Tuning a minibinder against a MarR regulator

The target is a MarR family transcriptional regulator from Erysipelotrichaceae.

Target sequence: MRDDAGKVINELLVDIFNQILILEERYHRVHGVRLSMTEIHALESIQKSKSKMMRDVAEALRITQGTLTTTINRLSQKGYVLREQDENDRRVYRLRLTDKGEAVMEIHNQFHEAMSERLLLHLQDKEELIDSIAEINEFFKELYEIN

Starting binder: SELIERTRRRLEEAKSADPTEQIAILIEIALVLLAEAKKGGVSDDEVEEVARMIREHLKRLRRQ

Here is the predicted structure of the unmutated complex.
């Protein structure tokens, strides 16, 4: 089948991405972070969210709000996240990282900055490959939904 | 083939790099393979062999 090459390469990219997760997990462990990658990626989504609302964070992670609630409860119990009531609308709750949560995100960002720098060095002369990066990024976002 | 021999050489040289650099090299090889496959510049057999070589490299990297 002429699409077999595309399928093989897509599976290969999944395998490489899984190895990045292993390296990232090791990086966090060496720096004293004892959270799962699911928990770390939830912290990341909260930090990046403009609204900080559960629905928007869950949508960015491509998971249900019920699944996110379980993760947020664990992070809150560990002291990484708070739910805060909006001062202007008491029915609205927003997520916020504690100082402990922000410290984890600093370590996380250091890993991703280093990885991005290495990738850019390898891709800087290869304009056609840069166009494929957005496609790969969307593929990896779907992978995180399953985890 | 020339592609397979170049890939073998790159992966052998990559073994001496740190793990982050090794991953960047693997991604580059996979992206080049994808671009060549879209142009019809590689056979299905070449794609499968390069994929096999990268997976073997990943196995070694995972066990370190």

Every structure and outcome here is computed, so any statement about binding is a prediction rather than a measurement.

What does E21W do in the binder's second helix? E21 forms a salt bridge with target R118 and a hydrogen bond to target H122. The mutation is predicted to be harmful. Tryptophan lies against target R118, L121 and H122, but its bulk probably cannot make up for the lost polar bonds. The starting design remains the incumbent, the best so far.

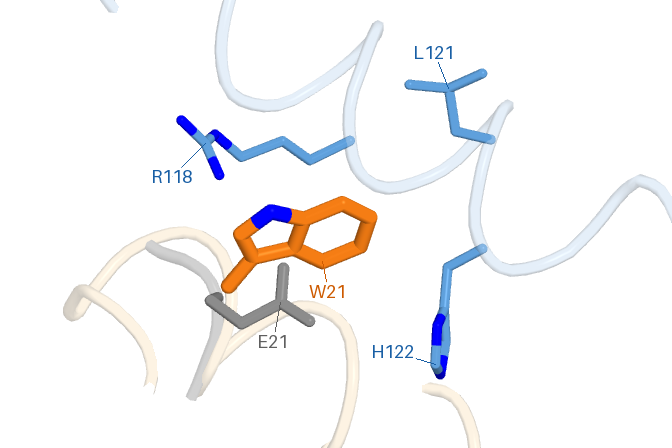
E21W near target R118, L121 and H122, with the old side chain gray, the new one orange and target residues blue. These views use one predicted model apiece and draw its polar contacts as dashes; a bond that most other predictions lack is treated as absent in the text.

Can E21R serve in place of that same glutamate, the partner of target R118 and H122? The modelled interface deteriorates, and the mutation is dropped. Arginine loses the hydrogen bond and sets a positive charge beside target R118, likely turning attraction into repulsion.

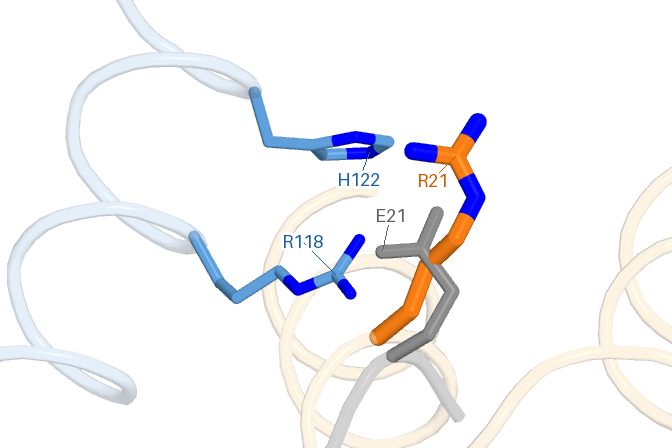
E21R beside target R118 and H122.

How does I23L/V32I/I54Y/R55F fare? Binder I23 nestles among target Q19, I20, L23 and M115, while V32 touches target L129. In the third helix, I54 meets target L12 and I16, and R55 pairs with target D15. This step is predicted to be very harmful and is discarded. With no reliable placement of the binder, the cause is unclear, though aromatic crowding and the removal of R55's charge are plausible.

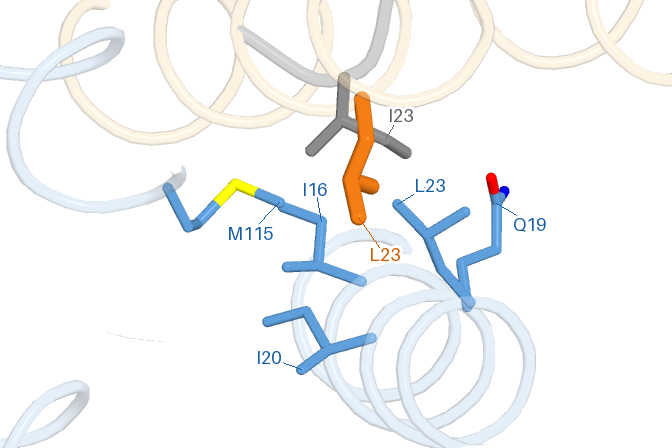
I23L among target I16, Q19, I20, L23 and M115.

What happens with A51W alone? This alanine in the third helix only grazes target V8 and L12. The modelled interface deteriorates sharply, leaving the binding mode uncertain and the incumbent in place. Tryptophan probably needs more room than exists here: a lightly touching alanine may mark a close approach between helices rather than an empty pocket.

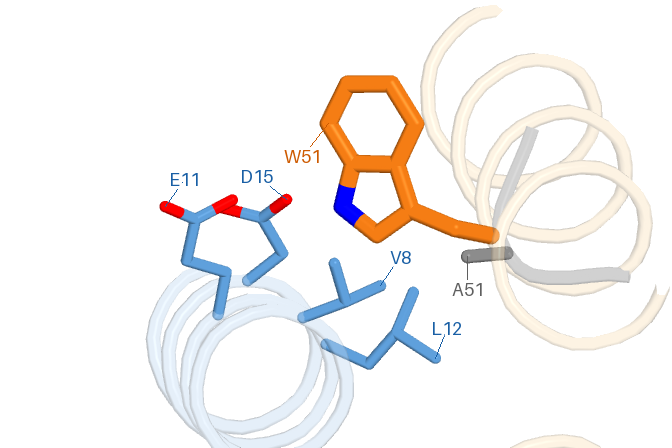
A51W near target V8, E11, L12 and D15.

What about L33A/L34P/A37V/R62Y? Binder L33 and L34 rest on target I9, A37 brushes target A5 and I9, and R62 touches target I22 and makes a backbone hydrogen bond with target R26. The set is predicted to be severely harmful and is rejected. No trustworthy complex emerges. Proline is a suspect because it disrupts a helix's hydrogen bonding, but this step cannot isolate its effect.

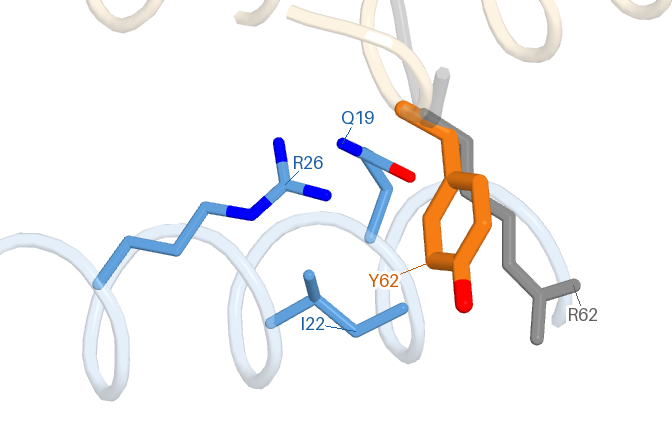
R62Y beside target Q19, I22 and R26.

How does A37L change things, given the alanine's faint contact with target A5 and I9? It is predicted to be harmless, with no clear gain, so the incumbent stands. Leucine settles against both residues, and binder D44 no longer sits near the like charge of target D4. There seems to be room here, but little reward for filling it.

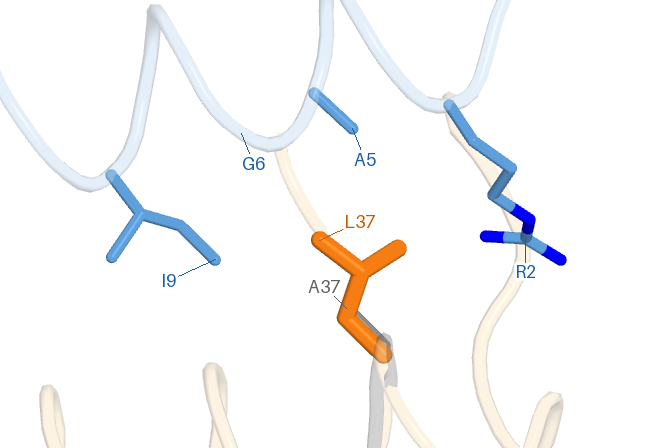
A37L near target R2, A5, G6 and I9.

Where does I23V/L31F/R55E/L61E lead? Binder I23 sits in the patch around target I20 and M115, L31 touches target L123 and L129, R55 pairs with target D15, and L61 leans on target Q19. The modelled interface deteriorates badly, and none of these is kept. The binder's position becomes too uncertain to read contacts. R55E would put an acid opposite an acid, a possible cause, though the other mutations may contribute.

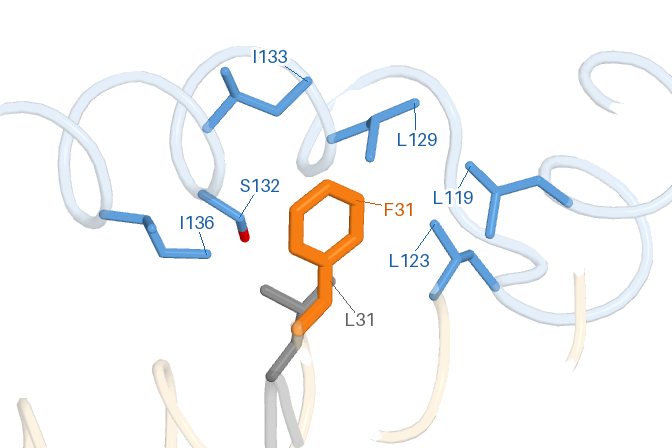
L31F among target L119, L123, L129, S132, I133 and I136.

What does I23L do by itself, at the isoleucine touching target Q19, I20, L23 and M115? The modelled interface is about as good as before, and the incumbent stays. Leucine loses M115 but keeps the others, suggesting that a similar hydrophobic shape suffices. I23L alone is therefore unlikely to explain the result with I23L/V32I/I54Y/R55F.

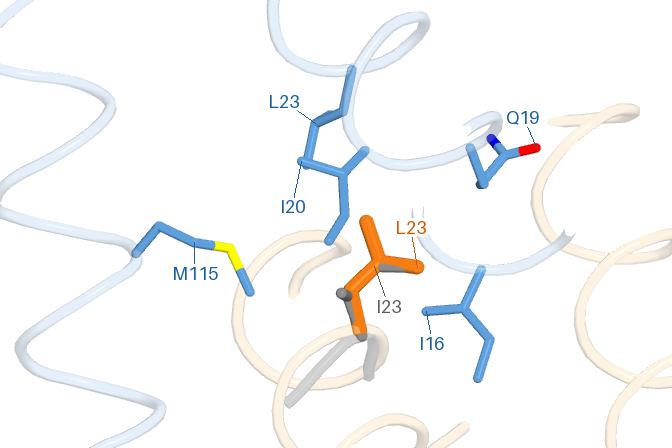
I23L with target I16, Q19, I20, L23 and M115.

How does the binder take P19L/E28Q/A35S/A51L? Its P19 touches target L23, and E28 hydrogen-bonds to target H122 and forms a salt bridge with target K126. A35 lies just within reach of target E128, as A51 does of target V8 and L12. The step is predicted to be very harmful and is set aside. No dependable pose results. Enlarging A51 echoes the tryptophan result, but removing E28's charge could matter too.

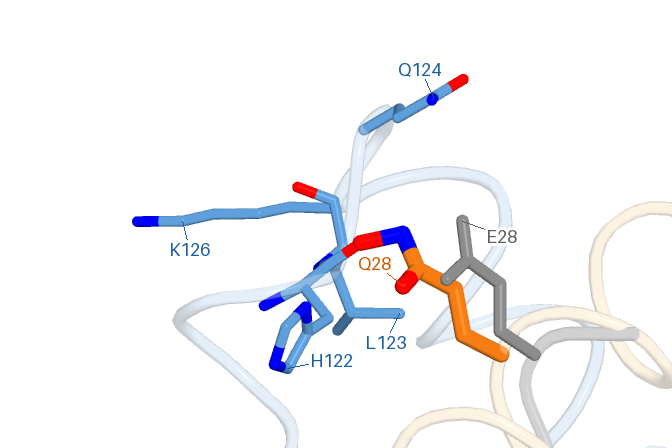
E28Q near target H122, L123, Q124 and K126.

What comes of P19M/L31Y/L34V/L58H? Binder P19, L31 and L34 touch target L23, the L123 and L129 pair, and I9, respectively, while L58 lies across target D15, I16 and Q19. The modelled interface deteriorates, so the incumbent holds. Methionine reaches further, to target R26, Y27 and V30, and valine trades target I9 for L13 and I136. Tyrosine exchanges target L123 for S132, and histidine hydrogen-bonds to target D15 but leaves I16. Putting polar groups on hydrophobic surfaces may cost more than the new contacts return.

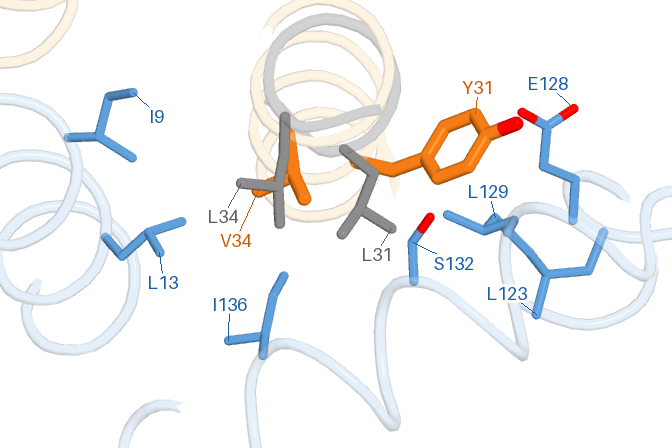
L31Y and L34V among target I9, L13, L123, L129, S132 and I136.

Does I27V matter, where the binder's isoleucine spans target I16 and L119? It is predicted to be harmless but is not adopted. The shorter valine keeps L119 and gives up I16, perhaps at little cost because binder L26, I54 and L58 also cover that residue.

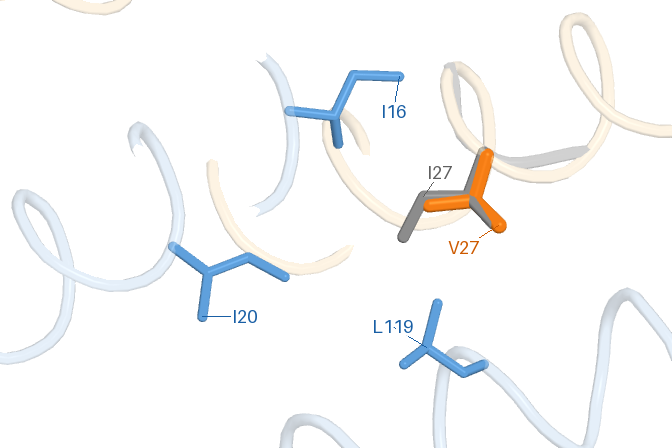
I27V near target I16, I20 and L119.

And R10L/I27L/V47I/Q64R? Binder R10, in the first helix, and the terminal Q64 only skim target H122 and R26, respectively. I27 touches target I16 and L119, and V47 touches target A5, V8 and I9. The modelled interface holds level, and the incumbent is retained. L27 keeps both partners, I47 loses target I9, L10 has no lasting contact and R64 stays marginal. Conservative swaps and peripheral changes appear to be tolerated together.

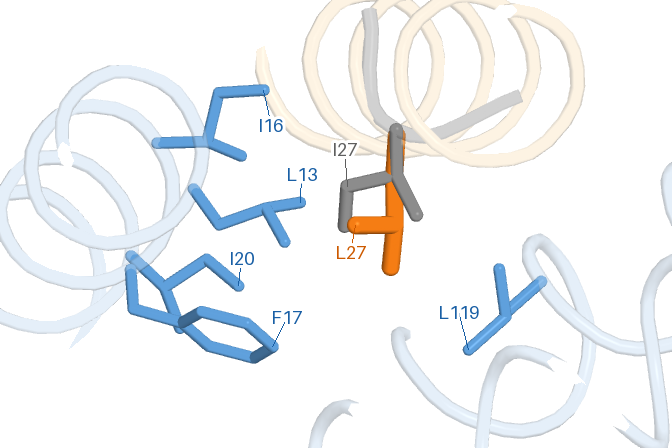
I27L among target L13, I16, F17, I20 and L119.

What is the effect of E28A/A37I/V47L/L58R? Binder E28 bonds with target H122 and K126, A37 and V47 face the stretch from target A5 to I9, and L58 covers target D15, I16 and Q19. The combination is predicted to be highly harmful and is abandoned. It yields no credible docked structure. Losing E28's polar bonds, crowding near target A5 or burying a charge by target I16 could each be responsible.

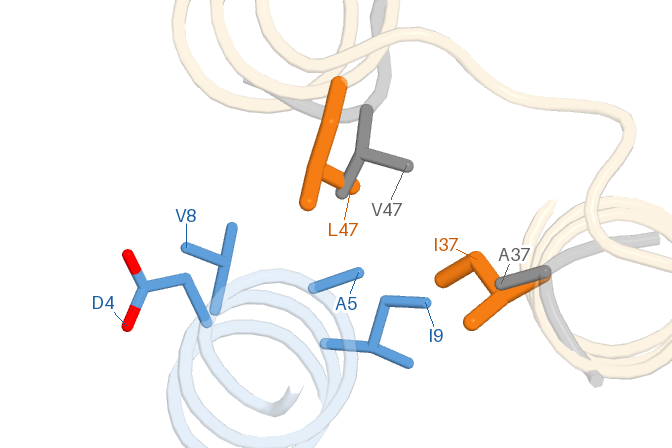
V47L and A37I, laid onto the earlier design's pose, near target D4, A5, V8 and I9.

How does L34R play out, replacing a leucine that rests on target I9? The modelled interface improves, and this design becomes the incumbent. Arginine keeps the I9 contact and adds a salt bridge with target E135. Elsewhere, binder E48 now touches target V8. The likely explanation is that arginine suits the border of a hydrophobic patch, with its carbon chain covering the isoleucine while its charged tip reaches an acid.

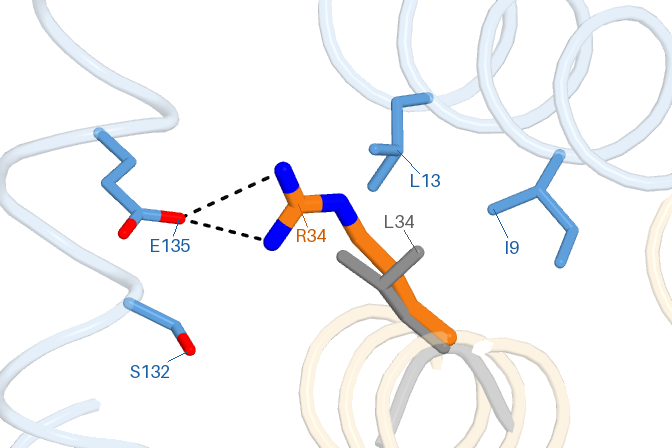
L34R near target I9, L13, S132 and E135.

What does P19L/T20L/A35V/L61M do on top of L34R? Binder P19 touches target L23, T20 meets target M115 and R118, A35 brushes target E128 and L129, and L61 rests on target Q19. The step is predicted to be helpful, and all these mutations join the incumbent. L20 extends its reach to target F111 and A114, V35 sits against target E128, and L19 and M61 keep their predecessors' partners. Binder K39 gains a salt bridge with target E128, while E21 loses its bridge with target R118. Broader hydrophobic coverage by L20 is an appealing explanation, but no mutation can take the credit alone.

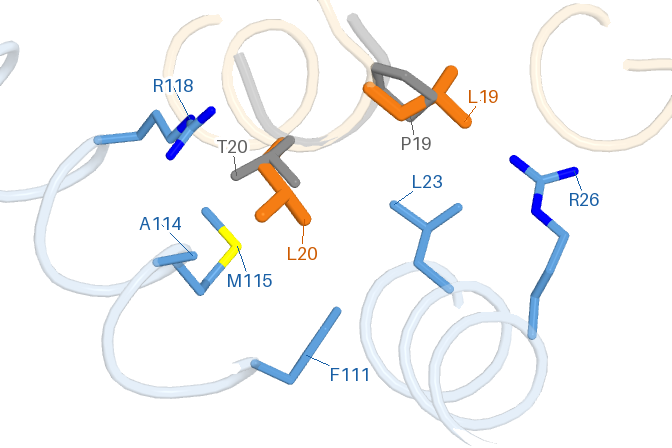
T20L and P19L with target L23, R26, F111, A114, M115 and R118.

What does E21D do, now that the glutamate touches and hydrogen-bonds to target H122? It is predicted to be harmless, without a clear benefit, and is not carried forward. Aspartate keeps that bond and restores the salt bridge with target R118, but binder L20 loses target M115 and binder E28 loses its hydrogen bond to target H122. These shifts may cancel. Alongside the tryptophan and arginine results, this suggests that an acid of either length suits the position.

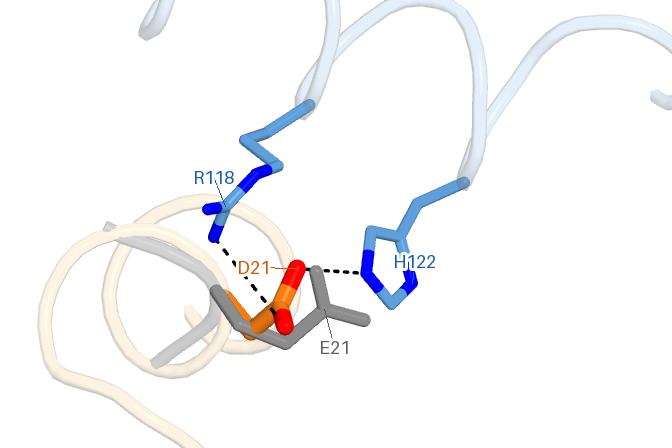
E21D beside target R118 and H122.

The best design overall carries P19L/T20L/L34R/A35V/L61M. Its interface is confidently modelled and predicted to be better than the starting one.

Final binder: SELIERTRRRLEEAKSADLLEQIAILIEIALVLRVEAKKGGVSDDEVEEVARMIREHLKRMRRQ

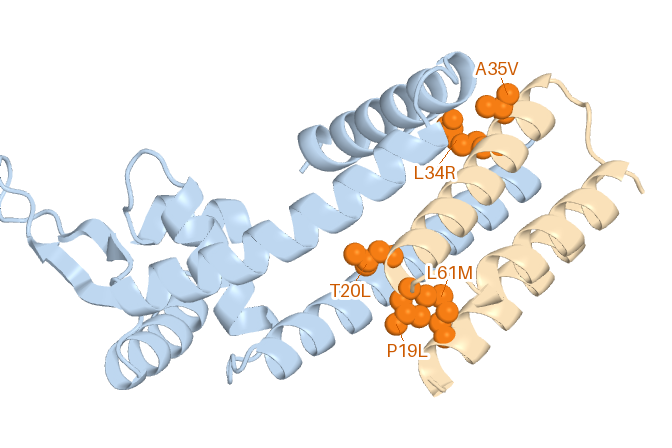
The whole final complex, with the target pale blue, the binder pale orange and side chains that differ from the start as orange spheres.

For this target, the predictions favor a hydrophobic center bordered by matched charges. Binder I23, I27, L31, I54 and L58 cover a surface that includes target L12, I16, I20, M115, L119 and L129. Medium aliphatic side chains suit these positions, with leucine tolerated at 23 and valine or leucine at 27. Leucine at binder position 20, reaching target F111 and A114, belongs to a favorable combination but is untested alone.

Around that center, the predictions favor an acid at binder position 21, near target R118 and H122, and arginine at 34, spanning target I9 and E135. Binder E28 and R55 pair with target K126 and D15 and look worth keeping, although they are only ever changed alongside other residues. The clearest things to avoid are tryptophan or arginine at binder position 21 and tryptophan at 51, where a small side chain seems safest. On less direct evidence, the predictions also discourage proline in the middle of the second helix and polar replacements for binder L31 and L58.